# Editing a minibinder against short-chain-enoyl-CoA hydratase

Target, short-chain-enoyl-CoA hydratase: MHFQTIKVDIKEGLGIITLNRPEVLNALNNQVFQELAEAATSLGAREEVRVVLITGGPKVFAAGADIKQMVETGAVEMAMADKPSHRALAIIENLPKPVIAVMAGYALGGGLELALAADIRIAADNAQLGLPEIKLGIIPGAGGTQRLPRLIGAGLAKELIFTGDFLSAEEAWRIGLVNKVVPLEELFTEAEKLAKRIAERGAIALRMAKAAINEGLRMDLEAGLRYEHQCFSLLFATEDQKEGMRAFVEKRKPQFRGR

Starting binder: MSEEEIEELIEVGERLIEVMEEYKESGGDEELAEEIKELYKEFLELLEKYLNAGIKHDRVDDIMSFVMYVFLDDVMDKILENE

Predicted starting complex, target first:
């Protein structure tokens, strides 16, 4: 596929989406979200892609979203508008493959909301993260008020959203917003290293693990445990489950086929 | 990054915001558009240095919060992408 606002590369089992509006710090507009949705859907369907990475490159992840139309938009018109951001982020969140956000520099506003839709967040040591929308008299409109508190707890999420303050990468790591902080010069090497370790696992098992976690968090614990058991049980119909357990007994490395 | 460079970053950022407001009021004055391009280029160079220095500065963060608004403006996208 040919995109105007993003680049897509496939290498060594990894699908890499790179935001490509660097002149405006990768600000997210409707076209970016539409292209993200198309790219994620395509990469999700490709057998050779095992893990998806989303990045803005080495200088910035993404800062902001297009609010020009919002200045003059009335409440009813806004409520009825198509929401490509919500659709794109839902596709990323529900992709049947792991998604890693790889962040250098700013991840702000819509940029942080995009990162929150990913499964795993890796930050360079120069990264700064925040939801500054309150400074403009609005709130995060693409899931920040929902995904952030579910990740770091309501108190810290409210503090960040009410103040609009930025966190350093280290602060973000300390509160559980990001999984890992690495020196900027090692960012992409470390992110690909993690992605390749994940890509060595069985594709169906990864899909089921992600589904069990994500759907389970939308249920009470009892229902979530029942859903987990169904995901677990289905894996016993796969060839990969047989290969994984046989390889262990035979003391060899398993060769997963995603079946 | 020196304190003088941080002060320069703040001054450039504040001027950038101010010139953008003047540009909008003027209905698109080309001299102001060129000033915006020059200020934005300088702003990005200083901002990259600021980010890499690992410094936290509340005034810079506020400026950055408002500059995000600039990049979401269709007019500013046109000015910066016209080349």
């Amino acid at each position: 596929m040919h995109f105007q606002t993003i680049k897509v590369d496939i290498k060594e089992g990894l699908g890499i989406i790179t935001l490509n509006r660097p002149e405006v710090l990768n600000a997210l507009n409707n076209q970016v979200f539409q292209e993200l949705a198309e790219a994620a859907t395509s990469l999700g369907a490709r057998e050779e892609v095992r893990v998806v990475l989303i990045t803005g490159g080495p200088k910035v992840f993404a800062a902001g979203a297009d609010i020009k139309q919002m200045v003059e938009t009335g409440a009813v018109e806004m409520a009825m508008a198509d929401k490509p951001s919500h659709r794109a982020l839902a596709i990323i969140e529900n992709l049947p493959k792991p998604v890693i956000a790889v962040m250098a520099g700013y991840a702000l506003g819509g940029g942080l909301e995009l990162a929150l839709a990913a499964d795993i967040r890796i930050a360079a040591d120069n990264a700064q993260l925040g939801l500054p929308e309150i400074k403009l008299g609005i709130i995060p409109g693409a899931g920040g008020t929902q995904r952030l508190p579910r990740l770091i707890g309501a108190g810290l999420a409210k503090e960040l959203i009410f103040t609009g303050d930025f966190l350093s990468a280290e602060e973000a790591w300390r509160i559980g917003l990001v999984n890992k902080v690495v020196p900027l010069e090692e960012l992409f090497t470390e992110a690909e290293k993690l992605a390749k370790r994940i890509a060595e696992r069985g594709a169906i098992a990864l899909r089921m693990a992600k589904a069990a976690i994500n759907e389970g968090l939308r249920m009470d614990l009892e229902a979530g445990l029942r859903y987990e058991h169904q995901c677990f049980s289905l894996l016993f119909a796969t060839e990969d489950q047989k290969e994984g357990m046989r390889a262990f007994v035979e003391k060899r490395k398993p060769q997963f086929r995603g079946r | 990054m020196s304190e003088e460079e941080i002060e320069e970053l703040i001054e450039v950022g504040e001027r950038l915001i101010e010139v953008m407001e003047e540009y909008k009021e003027s209905g698109g004055d080309e001299e102001l558009a060129e000033e915006i391009k020059e200020l934005y280029k300088e702003f990005l160079e200083l901002l990259e240095k600021y980010l890499n220095a690992g410094i936290k500065h509340d005034r810079v963060d506020d400026i950055m919060s408002f500059v995000m608004y600039v990049f979401l403006d269709d007019v500013m996208d046109k000015i910066l992408e016209n080349e």

All structures and outcomes here are computed predictions, not experimental measurements.

## Helix 3 and its neighbors

Consider asparagine in place of the binder's Leu44, isoleucine for Asp61, lysine for Phe66 and tyrosine for Val75, which together are predicted to worsen binding greatly. Originally, Leu44 rests against target Leu25 and Asp61 against target Phe166, while the other two make no stable contact. The variant cannot be placed reliably, so no single edit can be blamed.

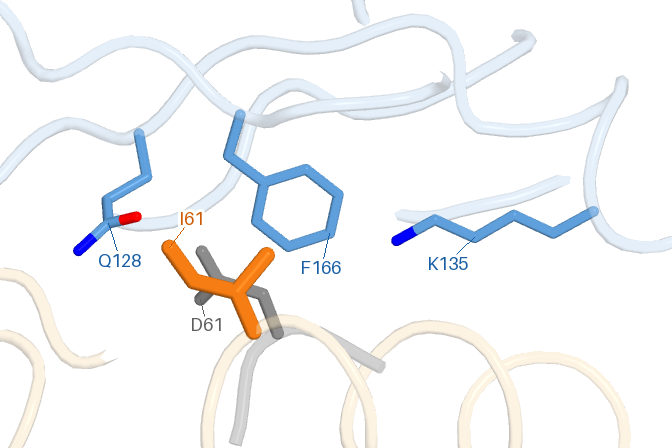
Isoleucine (orange) in place of Asp61 (gray), overlaid on the earlier pose, with target Gln128, Lys135 and Phe166 (blue). Throughout, dashed lines are the polar contacts of just the one model drawn; the discussion ignores those that don't recur across predictions.

With threonine in place of Ser65 and valine in place of Leu72, predicted affinity increases over the starting design. Ser65 hydrogen-bonds to target Lys135, whereas threonine, with its extra methyl, sits against target Pro132. Leu72 only grazes the target, but the shorter valine meets target Val24. Better nonpolar fit may explain the gain, and this pair becomes the current lead.

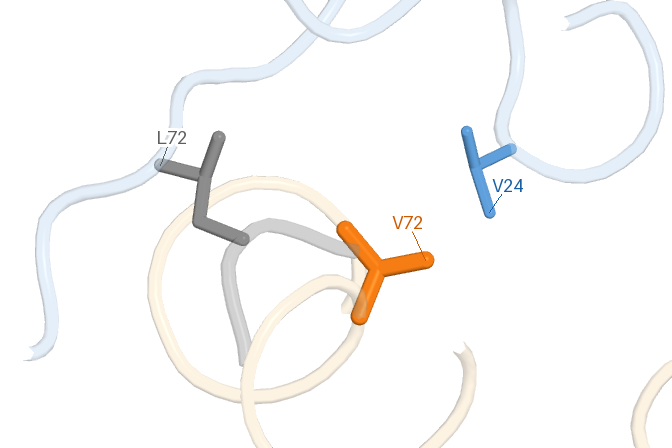
Valine in place of Leu72 beside target Val24, with the old binder overlaid on the new pose.

Note on methionine in place of Lys56, in the loop before helix 3: predicted binding goes up. Lysine forms a salt bridge with target Glu171 and a hydrogen bond to the backbone of target Phe166. Methionine instead lies across target Gln128, Phe166, Leu167 and Ser168. Covering this patch with a flexible, nonpolar chain appears to be worth more than those polar links. The edit is kept.

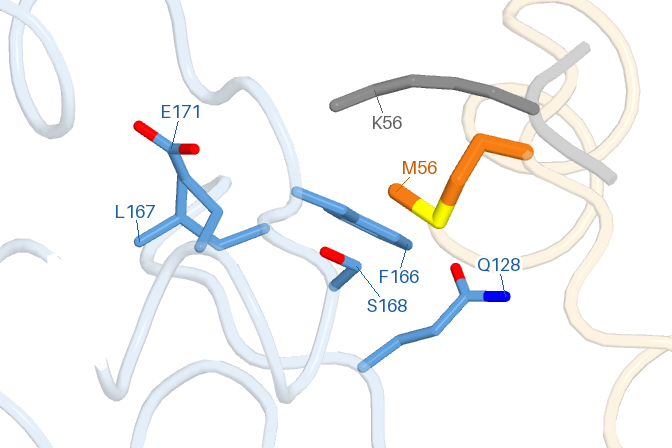
Methionine in place of Lys56, with target Gln128, Phe166, Leu167, Ser168 and Glu171.

Consider histidine in place of Met64, serine for Met68, asparagine for Asp77 and lysine for Glu81, a combination expected to weaken binding severely. In the current lead, the methionines cover target Tyr106, Leu25 and Ala63, and both acids pair with target Arg21. No dependable pose emerges after the edits. Losing nonpolar cover and charge pairing together could explain that.

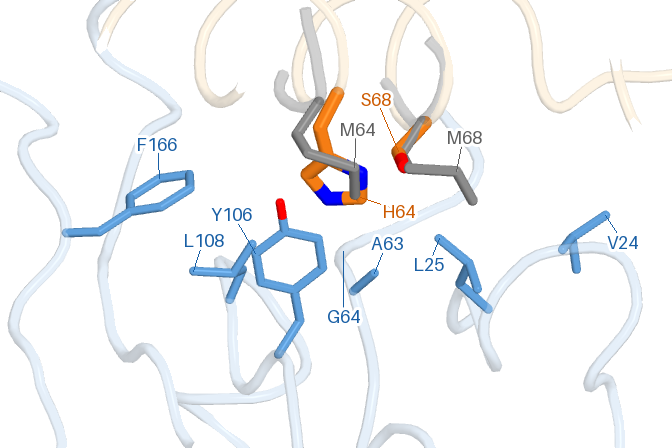
Histidine in place of Met64 and serine in place of Met68, near target Leu25, Ala63 and Tyr106.

## Helices 2 and 3 around target Tyr106

With tryptophan in place of Leu47 and aspartate in place of Glu48, modelled affinity decreases relative to the current lead. Tryptophan keeps leucine's contact with target Tyr106, adds a hydrogen bond to it and reaches target Leu25 and Val60. The shorter aspartate, however, loses glutamate's salt bridge and hardly reaches target Lys59. Either edit could be responsible, and neither is kept.

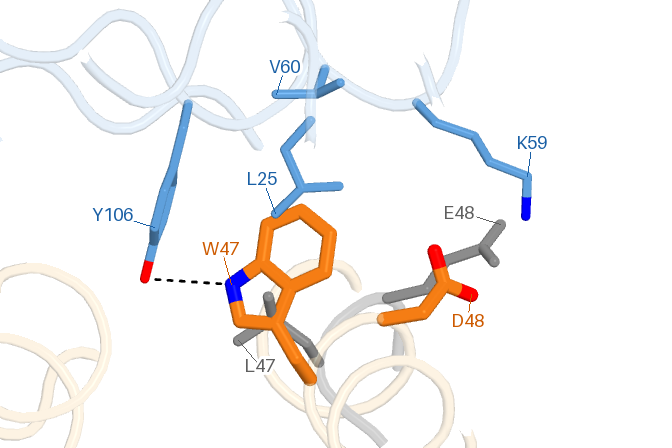
Tryptophan in place of Leu47 and aspartate in place of Glu48, with target Leu25, Lys59, Val60 and Tyr106.

Note on phenylalanine in place of Leu47: predicted binding goes down sharply. Both side chains lean on target Tyr106, so the contacts don't explain the drop. A rigid ring may simply fit less well than leucine.

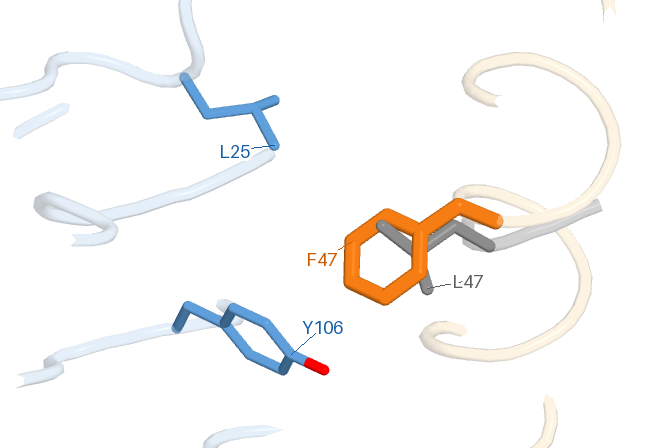
Phenylalanine in place of Leu47, with target Leu25 and Tyr106.

Consider serine back in place of Thr65, which is predicted to worsen binding. Serine regains the hydrogen bond to target Lys135 but gives up threonine's packing against target Pro132, Lys135 and Leu136. This isolates half of the earlier pair and suggests that threonine's methyl is worth more than that bond. Thr65 stays.

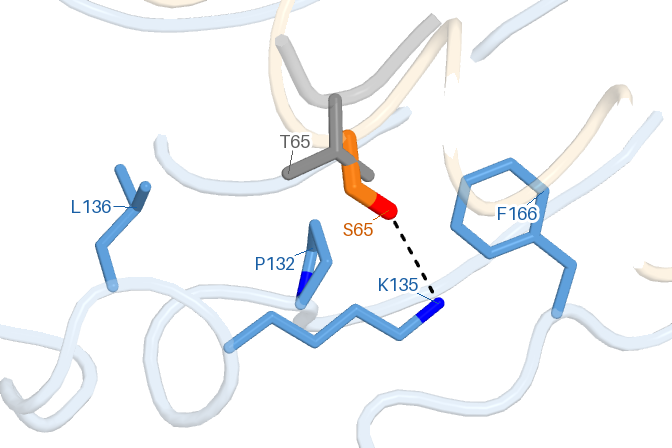
Serine in place of Thr65, with target Pro132, Lys135, Leu136 and Phe166.

With phenylalanine in place of Val60, asparagine for Asp62, arginine for Met64 and leucine for Tyr69, computed affinity falls far below the current lead's, and the pose becomes uncertain. Before the edits, Val60 brushes target Tyr106, Met64 rests on it, Asp62 pairs with target Lys135, and Tyr69 contacts target Gly64 and Leu136. Removing a salt bridge while putting a charge at a nonpolar contact is a plausible, unproven cause.

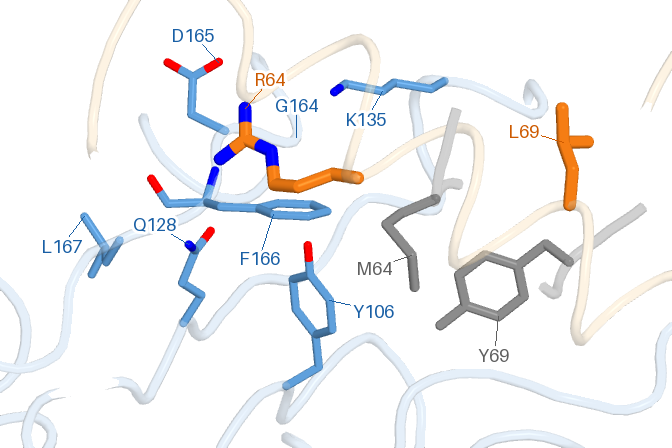
Leucine in place of Tyr69 and arginine in place of Met64, overlaid on the earlier pose, near target Tyr106, Lys135 and Phe166.

Note on arginine in place of Glu48: predicted binding goes down steeply, leaving no trustworthy pose. Glutamate lies along target Lys59 and forms a salt bridge with it. Arginine presumably turns that attraction into repulsion.

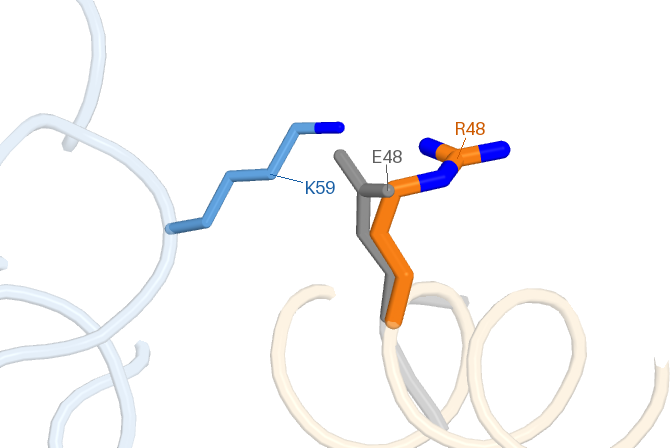
Arginine in place of Glu48, overlaid on the earlier pose, with target Lys59.

## Contacts with the target's Arg21–Leu25 loop

Consider arginine in place of Tyr40, which is expected to worsen binding greatly. Tyrosine rests against target Glu23 and hydrogen-bonds to its backbone. Arginine might seem a natural partner for glutamate, yet the variant finds no convincing position. The ring's shape and the placement of its hydroxyl probably matter more than charge.

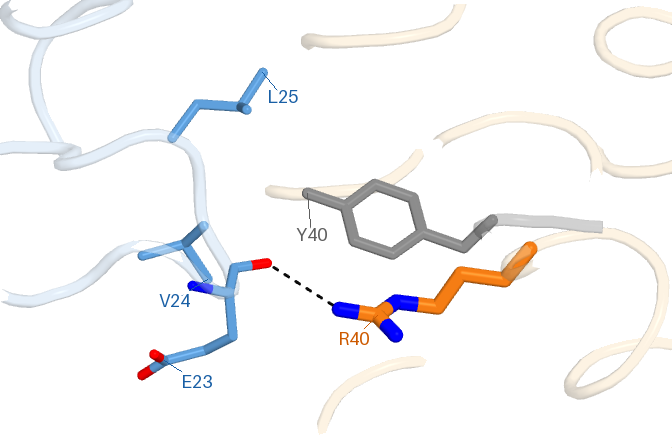
Arginine in place of Tyr40, with target Glu23, Val24 and Leu25.

With glycine in place of Asp77, predicted affinity increases. Aspartate pairs with target Arg21 but also sits near the negative charge of target Asp66. Glycine has neither interaction and only skims target Val24, while binder Met68 gains a backbone hydrogen bond with target Ala65. Relieving the repulsion may let helix 3 settle better, despite glycine's usual cost in a helix. This becomes the current lead.

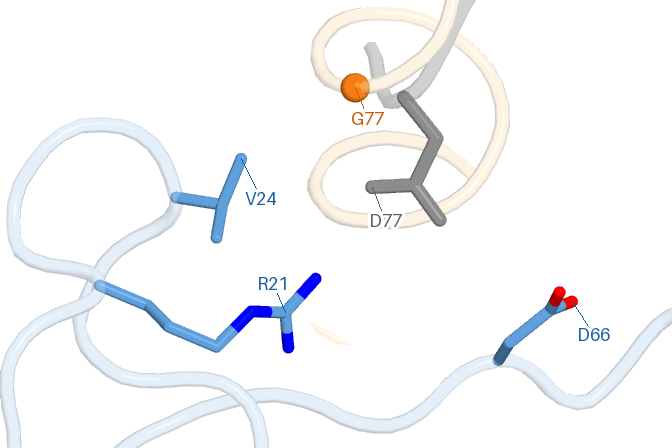
Glycine in place of Asp77, with target Arg21, Val24 and Asp66.

## Helix 2, the connecting loop and helix 3

Note on phenylalanine in place of Leu47 together with histidine in place of Gly54: modelled binding goes down by a wide margin. Position 47 still meets target Tyr106, and histidine reaches target Asp125 and Asn126, where glycine has no lasting contact. Binder Glu48, however, loses its salt bridge with target Lys59. This variant cannot separate the two edits.

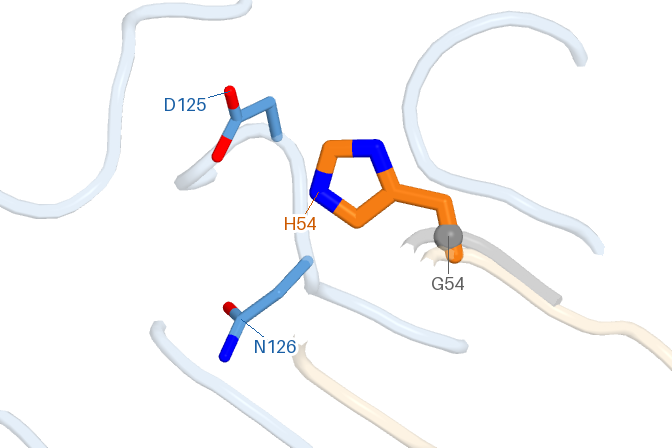
Histidine in place of Gly54, with target Asp125 and Asn126.

Consider phenylalanine alone in place of Leu47, now in the Gly77 background, which is predicted to weaken binding greatly. Contact with target Tyr106 persists, but binder Met64 loses target Leu25 and Phe166, and Met68 loses its backbone hydrogen bond. The ring may disturb how the neighboring helix sits. Leu47 stays.

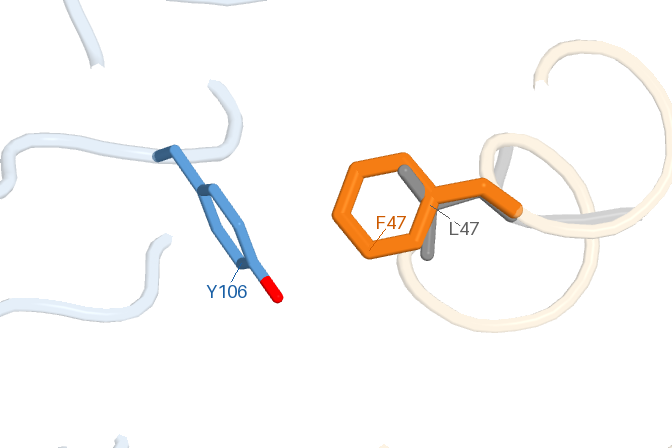
Phenylalanine in place of Leu47, with target Tyr106.

With isoleucine in place of each of Val12, Val67 and Tyr69, plus tyrosine for Phe71, computed affinity increases over the current lead. Of these positions, only 69 steadily touches the target. Isoleucine there keeps tyrosine's contacts with target Ile67, Pro132 and Leu136 but drops target Ala65, while binder Phe66 gains target Leu136. A compact side chain may suit this hydrophobic patch, though the other edits could help indirectly. All four are carried forward.

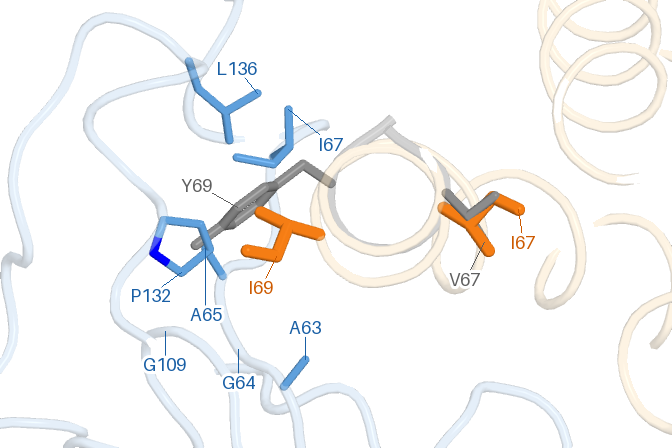
Isoleucine in place of Tyr69 and of Val67, near target Ile67, Pro132 and Leu136.

Note on histidine alone in place of Gly54: predicted binding goes down sharply. Histidine again adds contact with target Asp125 and Asn126, but binder Met68 loses target Tyr106 and Ile69 loses target Pro132. Glycine may allow a loop shape that histidine strains, at the expense of packing farther away.

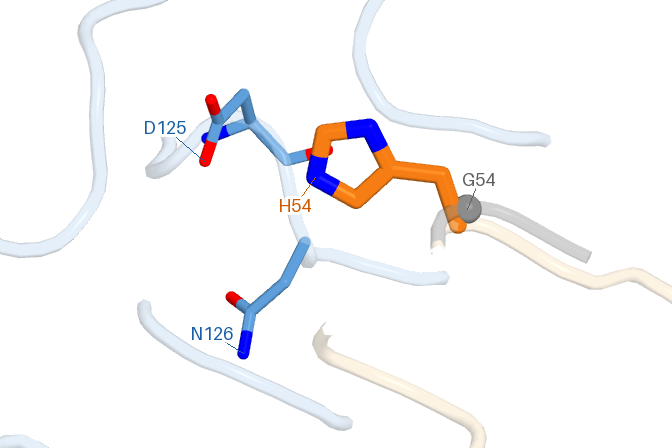
Histidine in place of Gly54, beside target Asp125 and Asn126.

Consider serine in place of Glu48, valine for Thr65, asparagine for Asp74 and glutamate for Lys78, which together are expected to worsen binding greatly. Serine loses the link to target Lys59, and asparagine still touches target Lys68 but without a salt bridge. Valine keeps target Pro132 while trading Leu136 for Lys135 and Phe166, and position 78 makes no stable contact either way. The lost charge pairs are likely contributors, although no edit is isolated.

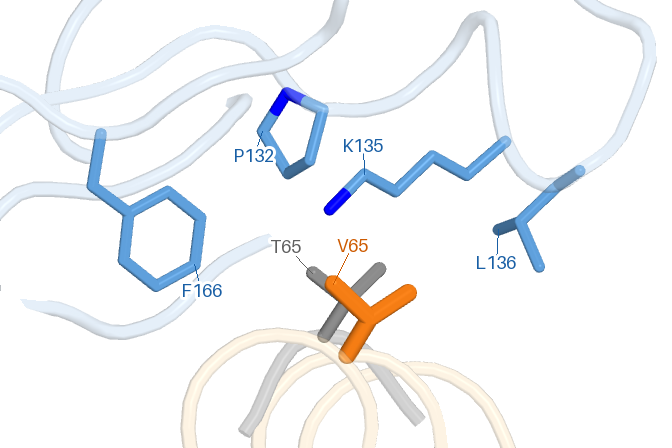
Valine in place of Thr65, with target Pro132, Lys135, Leu136 and Phe166.

## What the target wants from a binder

The best design carries Ile12, Met56, Thr65, Ile67, Ile69, Tyr71, Val72 and Gly77. It has a confidently modelled interface and is predicted to bind far better than the start.

Final binder: MSEEEIEELIEIGERLIEVMEEYKESGGDEELAEEIKELYKEFLELLEKYLNAGIMHDRVDDIMTFIMIVYVDDVMGKILENE

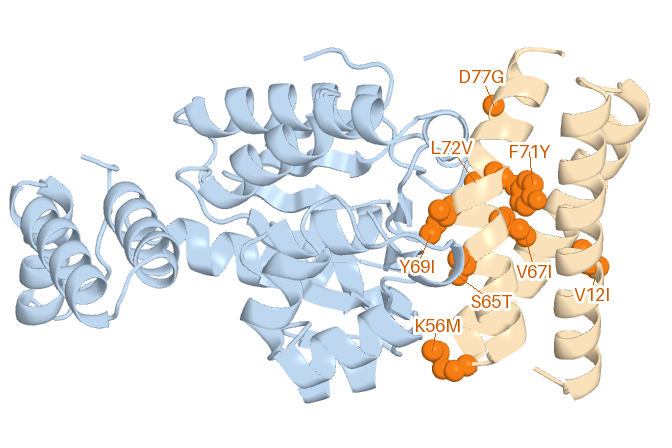
The final complex, with the target pale blue, the binder pale orange and side chains that differ from the start as orange spheres.

The predictions favor a largely nonpolar center. Binder Leu44, Leu47, Leu51, Met64 and Met68 cover the surface around target Leu25 and Tyr106, and Met56 spans target Gln128 and Phe166 through Ser168. Compact, branched side chains suit helix 3, with Thr65 and Ile69 against target Pro132 and Leu136, and Val72 against target Val24.

Around that center, they favor tyrosine at binder position 40 for the backbone of target Glu23, and glutamate at 48 for target Lys59. Binder Asp62, Asp73 and Asp74 also pair with target Lys135, Arg21 and Lys68, respectively, though none is tested alone.

They argue against phenylalanine at binder position 47, arginine at 40 or 48, histidine at 54, serine at 65 and aspartate at 77. An added contact or salt bridge seems worthwhile only when the surrounding packing and charges accommodate it.